Fitting a minibinder to ferrous iron transporter B

How can a small protein cover oily side chains while also satisfying the backbone hydrogen bonds on either side of them? That is the problem posed by this site on our target, an Enterobacterales sequence annotated as ferrous iron transporter B. The structures here are computed, and so is every effect on binding; none has been measured.

The target sequence: MKKQLHALALLSVISGAAVSTANAADGTIQFNGEIIDAACTVSPASASQTVTLGQVSDNAFAAQGDTAGATAFQIDLTSCPATVTSATVKFDGTAYQGDNSALELTQGAGVATGVGIQIRNADNSVLPLFTPSQSITLSQAGTNTLKFNAAYVAKAATVTAGPANATATFSVVYN

The starting 70-residue binder: SGYPIGFLSKEEEEFLKSLLKKYGLDPDEETRRKMYEEYLKNQGIDDPKNYEKAFEIFKSQLDPMKKKLQ

Backbone model:
């Protein structure tokens, strides 16, 4: 605070003051020379994670819509500033045959057919791709844990066995 | 943009862990490519389309597996 007064007093000095102007904007504009959005930090473990789905037998799916291998996962947020009170998460990826309710498996020889991966909110409701999750209230104390589930979902009457892996990206949106 | 996230079957998880046990937990890039080639053989893939993009995805799976082994 008191250092502002000294900088202000120096401004009337002028020429040869290649030392910049009073650094215009200094105290109220930036913390470090970049504009930082009001955001939490995504924990290192969450920023590049892998979810291993539960083991699924050959006959786990009797009908389209059946799910198997459901597994909880989470995204941890830390250092949440006071200005954010809630967050949603959006998962983006390749939709199963244009159906945003399921993620398409990584394609390749012998890949499982008729099955995708369904992402769910913490209450087990379906969370479609490209769609914000249910809103999660953030606390400033400690780690905020955003909970989700993932499961295989039958997208056809017949499912064939094979590799059953997928990738997506997620982003966190604050309010 | 965004943070990558992978979804693996249990069988794939065990295979990735076996690669890390075989080649070490902190492989250099050349070793990571060798691990990836072995992974492709395990999957029955001899000519992957978009090799470099798929390799980047493979690498992103290794860090979480290291944590599970530690």
């Amino acid at each position: 605070m008191k250092k502002q007064l000294h900088a202000l007093a120096l401004l009337s000095v002028i020429s040869g003051a290649a030392v910049s102007t009073a650094n215009a904007a200094d105290g109220t504009i930036q913390f470090n020379g970049e504009i930082i959005d009001a955001a939490c930090t995504v924990s290192p473990a969450s920023a590049s994670q892998t979810v291993t789905l539960g083991q699924v037998s050959d006959n786990a799916f009797a009908a389209q819509g059946d799910t198997a291998g459901a597994t909880a996962f989470q995204i941890d947020l830390t250092s949440c500033p006071a200005t954010v009170t809630s967050a949603t998460v959006k998962f983006d990826g390749t939709a199963y045959q244009g159906d945003n309710s399921a993620l398409e498996l990584t394609q390749g020889a012998g890949v499982a057919t008729g099955v995708g991966i369904q992402i769910r909110n913490a209450d087990n409701s379906v969370l479609p791709l490209f769609t914000p999750s249910q809103s999660i209230t953030l606390s400033q104390a400690g780690t905020n844990t955003l909970k989700f589930n993932a499961a295989y979902v039958a997208k056809a009457a017949t499912v064939t066995a094979g590799p059953a892996n997928a990738t997506a990206t997620f982003s966190v949106v604050y309010n | 943009s965004g943070y990558p996230i992978g979804f693996l079957s249990k069988e794939e998880e065990e295979f990735l862990k076996s690669l890390l046990k075989k080649y070490g937990l902190d492989p250099d890039e050349e070793t990571r490519r060798k691990m990836y080639e072995e992974y492709l053989k395990n999957q029955g893939i001899d000519d992957p389309k978009n090799y470099e993009k798929a390799f980047e995805i493979f690498k992103s799976q290794l860090d979480p597996m290291k944590k599970k082994l530690q």

The binder lays a strand along the site, pairing with the backbone of target Gln49, Val51 and Leu53 on one side and Ala166, Ala168 and Phe170 on the other. Three binder helices follow. Each variant makes one replacement in the baseline, the best design so far.

Suppose you are deciding whether to order the K67V variant. Binder Lys67, in the third helix, only grazes target Ala45. Will the variant bind better or worse? Worse, by prediction, so lysine stays. The variant cannot be placed reliably on the target, which leaves the cause open, though valine is generally a poor helix former.

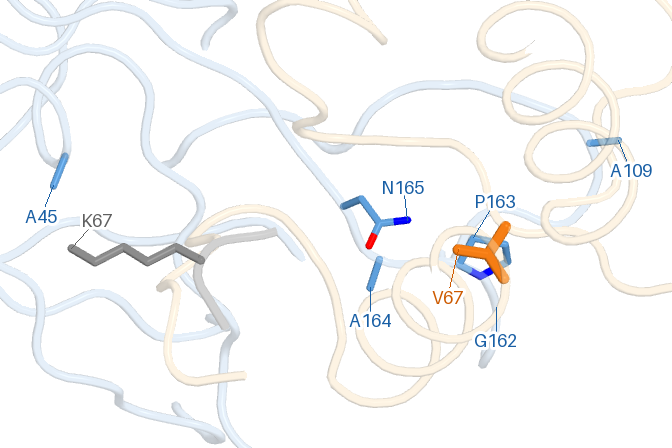
K67V, overlaid on the baseline's pose, with the old side chain gray, the new one orange and target residues, including Ala45, Ala109 and Asn165, blue. Here and below, any dashes link polar atoms that lie close in one sampled model; the text counts only contacts that most of the models share.

Binder Ile57, in the same helix, rests against target Thr167. True or false: with I57D, the binder no longer binds as well as the baseline? True, it is predicted to bind less well, and isoleucine is retained. No dependable pose emerges, but a charge may be costly where a hydrocarbon side chain lay against the target.

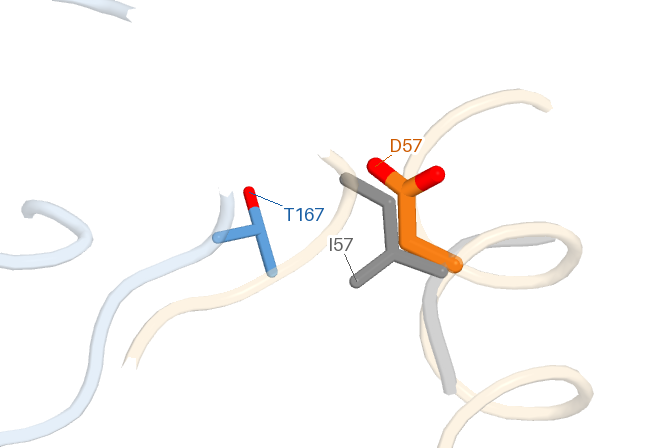
I57D, overlaid on the baseline's pose, beside target Thr167.

Binder Pro4 sits in the strand, against target Ser48. What does P4L do to binding? It weakens predicted binding, so proline remains. The variant's position is uncertain; perhaps the proline ring holds the backbone in a useful shape that leucine cannot enforce.

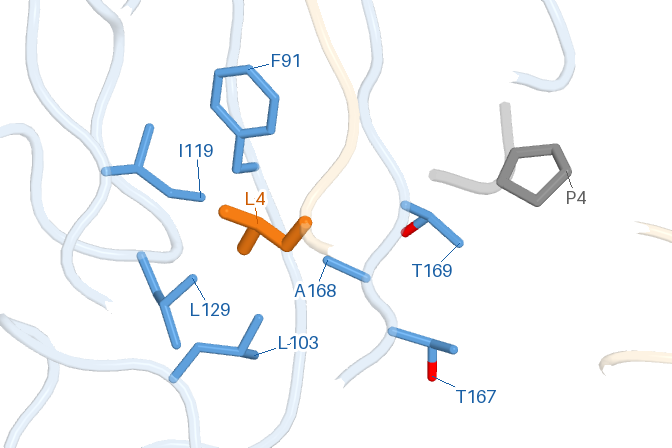
P4L, overlaid on the baseline's pose, with target residues including Phe91, Thr167 and Thr169.

Binder Ser1, at the tip of the chain, has no lasting contact with the target. Does S1G undermine what the baseline does well? No, it keeps pace in the prediction, and the baseline is unchanged. Glycine finds no partner either, as one might expect at a loose end.

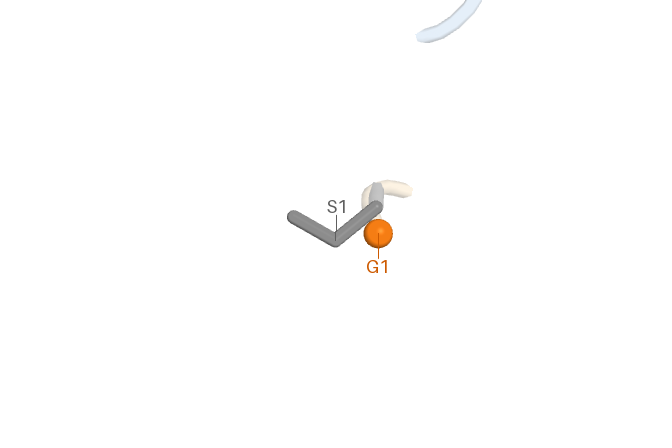
S1G, with no target residue near enough to draw.

Binder Gly6 pairs its backbone with target Gln49 and Val51. Briefly, then: G6V and binding? The prediction improves, and Val6 joins the baseline. Valine preserves the pairing and leans on target Thr167, although binder Ser60 loses its backbone hydrogen bond to target Ser48 and binder Pro64 leaves target Gln49. Valine branches at its beta carbon and favors extended backbones, so it probably steadies the strand.

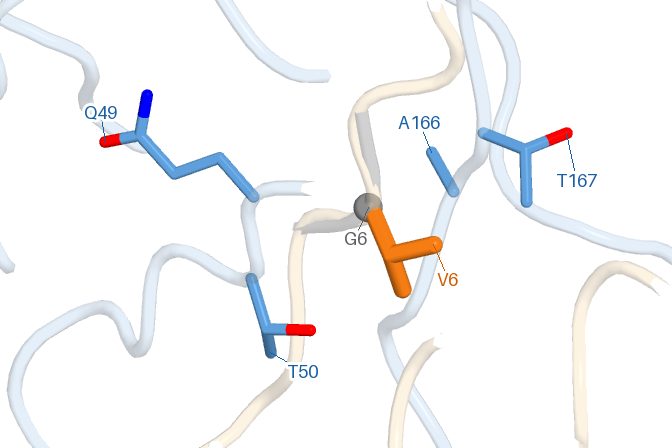
G6V among target Gln49, Thr50, Ala166 and Thr167.

Binder Ala54, in the third helix, makes no persistent contact with the target. What affinity change should we expect from A54E? A large predicted increase, and Glu54 is carried forward. Glutamate has no regular target partner either, and binder Val6 loses its contact with target Thr167. The contacts do not explain the gain, which might arise within the binder's own fold.

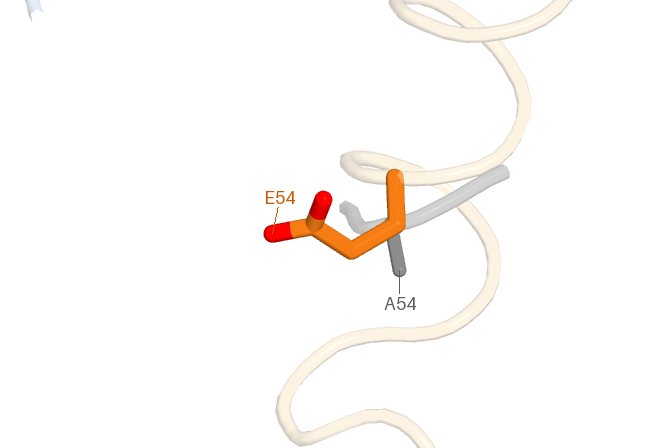
A54E, with no target residue close enough to show.

Binder Gln61, further along that helix, now just brushes target Thr50. If you ordered Q61M, would you expect better or worse binding? Better: modelled binding improves, and Met61 is kept. Methionine brushes the same threonine, while binder Val6 settles against it. A less polar neighbor may help the strand sit snugly there.

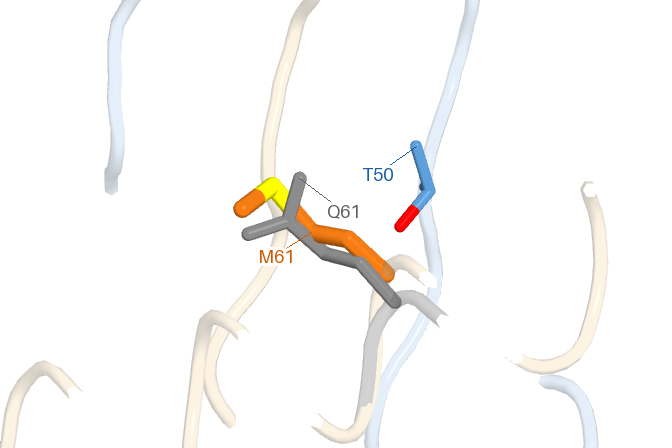
Q61M next to target Thr50.

Binder Gly44, in a loop, shares a backbone hydrogen bond with target Ala109. Is it true that G44N falls short of the baseline? It is; predicted binding drops, and glycine stays. Asparagine keeps the bond and adds contact with Ala109, and binder Pro64 meets target Thr50, but binder Ser60 loses a hydrogen bond that it makes to target Ser48 in the baseline. The loop may need glycine's small size or flexibility.

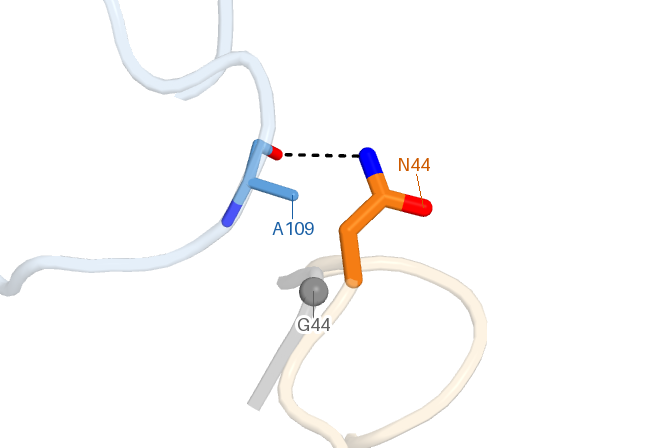
G44N beside target Ala109.

Binder Leu8 ends the strand, lying against target Thr50 and Asn165 and pairing its backbone with target Val51 and Leu53. What does L8F do to binding? It weakens it greatly in the prediction, so we keep leucine. Phenylalanine has the same partners, but binder Val6 comes away from target Thr50. The rigid ring may be an awkward shape for this spot.

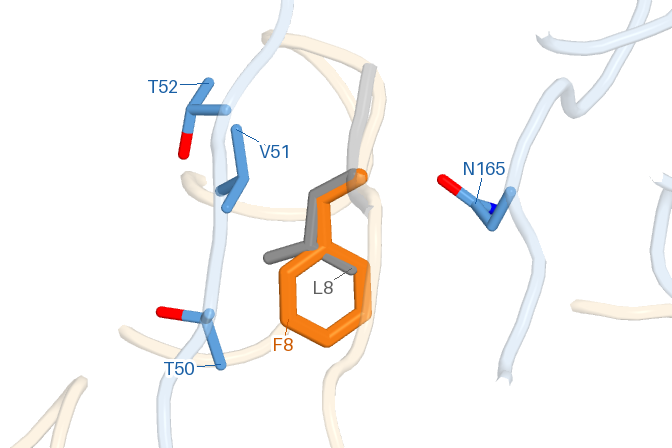
L8F with target Thr50, Val51, Thr52 and Asn165.

Just past the strand, binder Ser9 touches target Ala164 and hydrogen-bonds through its backbone to target Asn165. Does S9P undermine the baseline? Yes, severely by computation, and serine remains. Proline contacts target Tyr152 and Ala164, and new hydrogen bonds join binder Lys10 to target Leu53 and binder Glu12 to target Ala164 and Asn165. Yet position 9 loses its own bond, and binder Gln43, Gly44 and Ser60 lose theirs to target Asn165, Ala109 and Ser48, respectively. Proline lacks an amide hydrogen and restricts the backbone, which plausibly shifts the helices that follow.

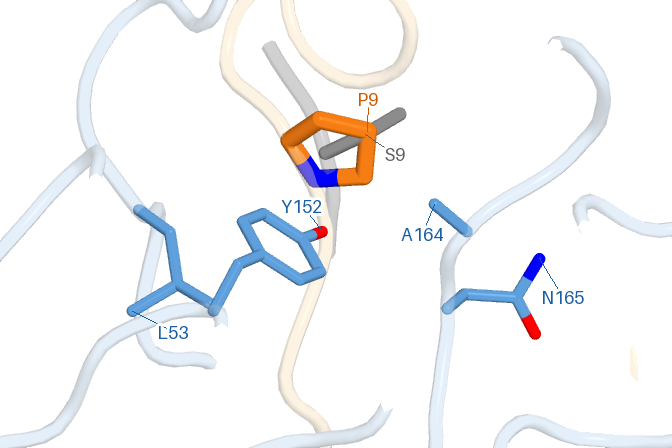
S9P among target Leu53, Tyr152, Ala164 and Asn165.

Binder Val6 currently pairs with target Gln49 and Val51 and rests on target Thr50. V6G and binding? It sharply impairs predicted binding, so valine stays. Glycine keeps the pairing but gives up Thr50, and binder Ser60 loses its bond to target Ser48. Binder Ile57 and Met61 reach target Thr167, and binder Pro64 reaches target Gln49, apparently without compensating. Valine has now been favored in both directions while touching different threonines, which suggests that its preference for a strand matters more than any one contact.

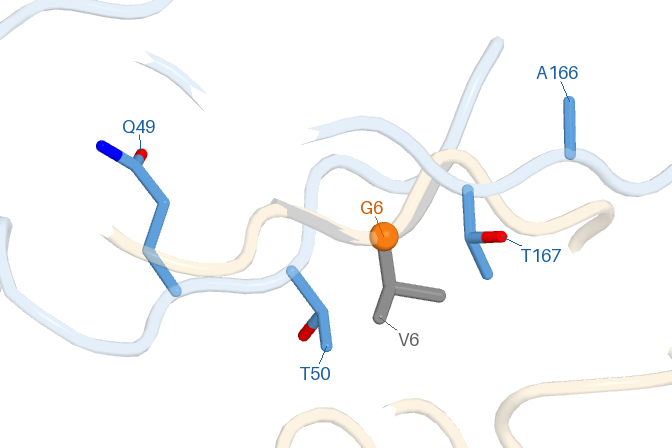
V6G with target Gln49, Thr50, Ala166 and Thr167.

Binder Gln43, in the second helix, hydrogen-bonds to target Asn165. What is the expected affinity change for Q43H? A predicted decrease, and glutamine is retained. Histidine loses that bond and only skims target Ala109, and the bonds from binder Gly44 and Ser60 go too. Elsewhere, binder Ile5 trades target Gln49 for Thr169, binder Phe7 reaches target Leu53, and binder Glu12 bonds to Asn165. The ring probably cannot reproduce the reach of glutamine's flexible amide.

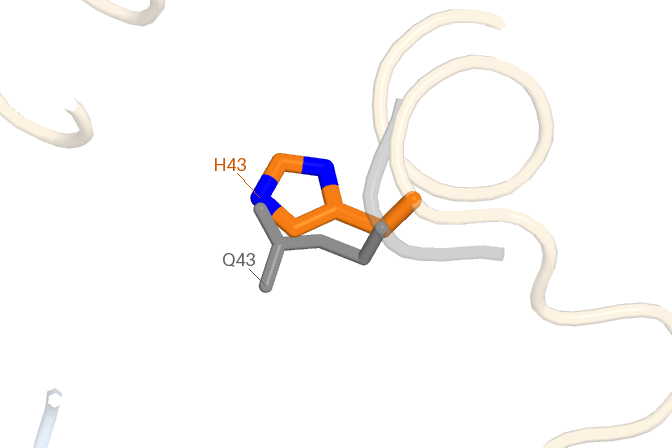
Q43H, with the baseline overlaid on the variant's pose and no target residue near enough to draw.

Return to binder Leu8, lying against target Thr50 and Asn165. Were you to order L8V, would it bind better or worse? Worse; computed binding drops, though less than with phenylalanine, and leucine stays. Valine keeps those contacts and the backbone pairing, and even adds target Thr52, so lost contacts are not the explanation. With both a larger and a smaller side chain disfavored, leucine's particular shape seems to fit.

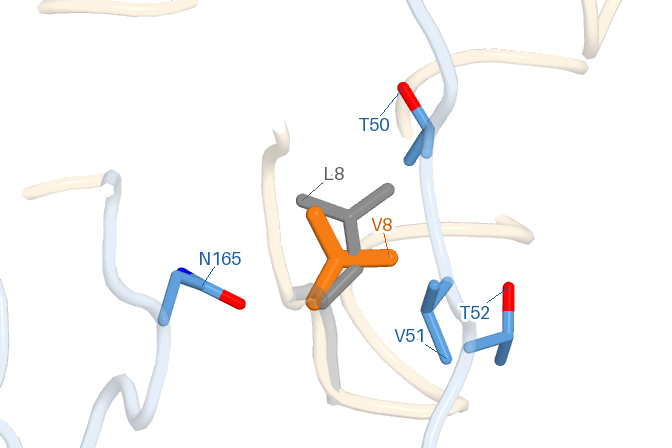
L8V with target Thr50, Val51, Thr52 and Asn165.

Binder Ile5 points from the strand into target Gln49, Val51, Phe73, Phe91, Ala168 and Phe170, and pairs its backbone with Ala168. True or false: I5H binds less well than the baseline? True, and by a wide predicted margin, so isoleucine remains. The variant has no trustworthy placement. Burying histidine's polar nitrogens in this largely oily pocket would likely strip them of water and offer little in return.

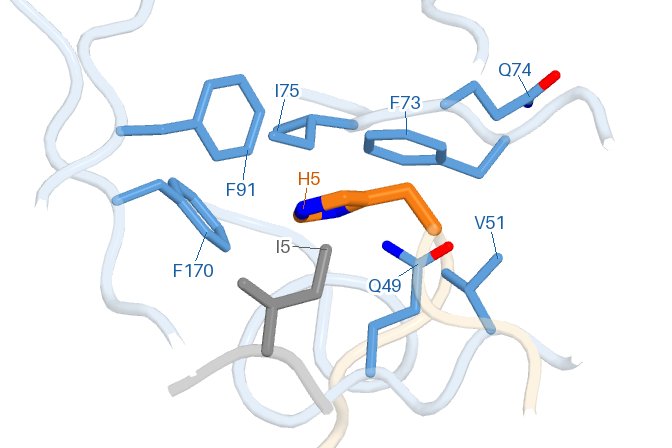
I5H, overlaid on the baseline's pose, with target residues including Val51, Phe73, Phe91 and Phe170.

Binder Tyr3 begins the strand, touching target Val42, Ala47 and Phe170. What does Y3Q do to binding? Nothing notable; predicted binding holds steady, and the baseline keeps tyrosine. Glutamine loses Val42 but retains the other contacts and the backbone bond to Phe170, while binder Ser9 gains a bond to target Tyr152. The backbone may matter more here than the aromatic ring.

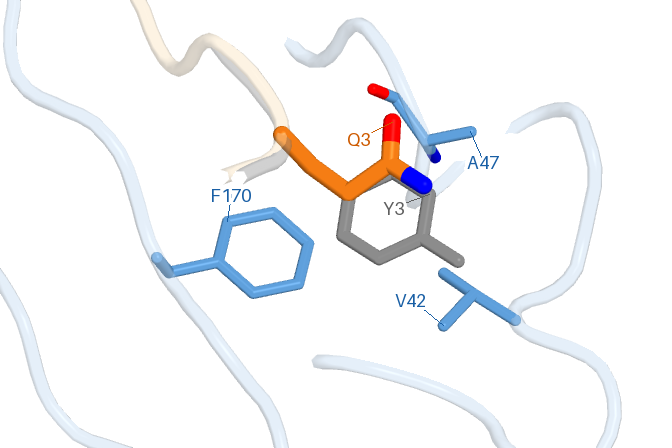
Y3Q beside target Val42, Ala47 and Phe170.

Binder Glu13, in the first helix, lies against target Thr52 and hydrogen-bonds to it. Does E13W undercut what the baseline does well? Yes, the predicted loss is large, and glutamate stays. Tryptophan covers target Thr50 and Thr52 without the hydrogen bond. Binder Val6 leaves Thr50, and binder Gln43 and Gly44 lose their bonds, although binder Ile5, Ser9 and Glu12 gain contacts with target Thr169, Tyr152 and Asn165, respectively. The bulky ring probably deprives a hydroxyl of its partner and disturbs the surrounding fit.

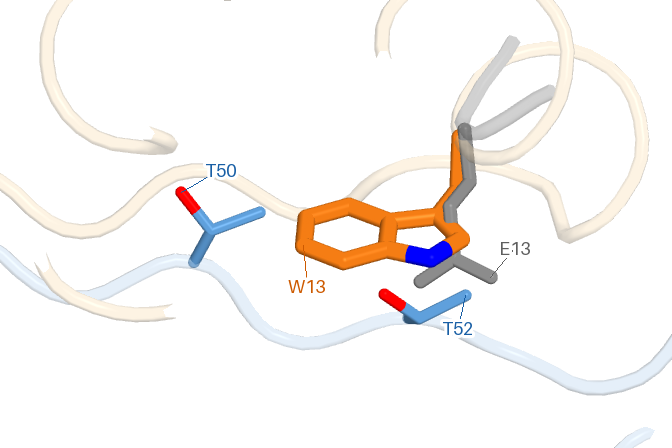
E13W with target Thr50 and Thr52.

Binder Pro64, within the third helix, makes only glancing contact with target Thr50. Briefly: P64V and binding? It improves modelled binding, and Val64 enters the baseline. Valine now rests against Thr50, whose methyl group offers a small nonpolar surface. Replacing proline also restores a backbone amide hydrogen, which may make the helix more regular.

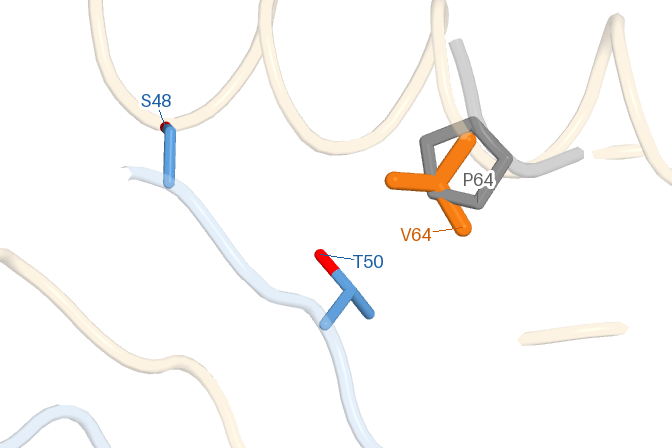
P64V near target Ser48 and Thr50.

Binder Glu12, in the first helix, leans on target Asn165. What change in affinity do you expect from E12T? The prediction is an increase, and Thr12 is adopted. Threonine keeps the contact and adds a hydrogen bond to Asn165. Its short side chain probably presents a hydroxyl to that amide with less loss of freedom than a long glutamate would suffer.

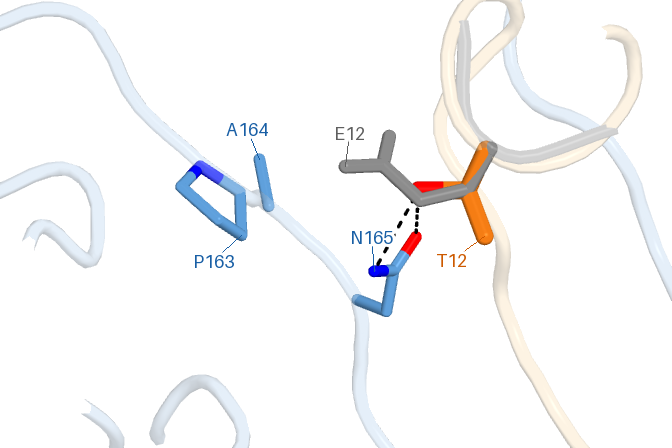
E12T with target Pro163, Ala164 and Asn165.

The best design overall carries G6V/E12T/A54E/Q61M/P64V. It is predicted to bind far better than the starting binder, and its interface is modelled with confidence.

Its sequence: SGYPIVFLSKETEEFLKSLLKKYGLDPDEETRRKMYEEYLKNQGIDDPKNYEKEFEIFKSMLDVMKKKLQ

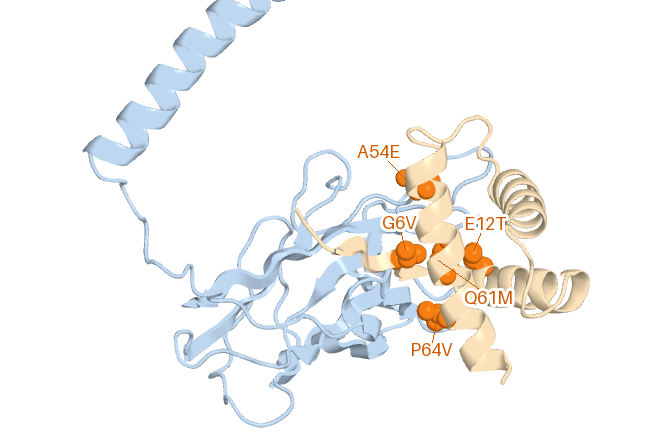
The whole final complex, with the target pale blue, the binder pale orange and the side chains that differ from the start as orange spheres.

So what does this target want from a binder? The predictions favor a strand paired along both edges, with hydrophobic side chains pointing into the site. Binder Ile5 sits among target Phe73, Phe91 and Phe170, and binder Phe7, which no variant tests, reaches target Leu103, Ile117 and Ile119. In that strand they prefer valine to glycine at position 6, proline to leucine at 4, and leucine to either phenylalanine or valine at 8, while position 3 accepts tyrosine or glutamine.

Around the strand, the predictions favor well-placed polar partners: binder Ser9, Thr12 and Gln43 for target Asn165, and binder Glu13 for target Thr52, with glycine in the loop at 44. In the binder's third helix they favor nonpolar Met61 and Val64 near target Thr50, along with Ile57, Lys67 and, for reasons the contacts do not reveal, Glu54. They argue against a polar ring in the oily pocket at 5, bulky aromatics at 8 or 13, proline at 9 and aspartate at 57. Nor do they reliably reward an added contact, especially when hydrogen bonds are lost elsewhere.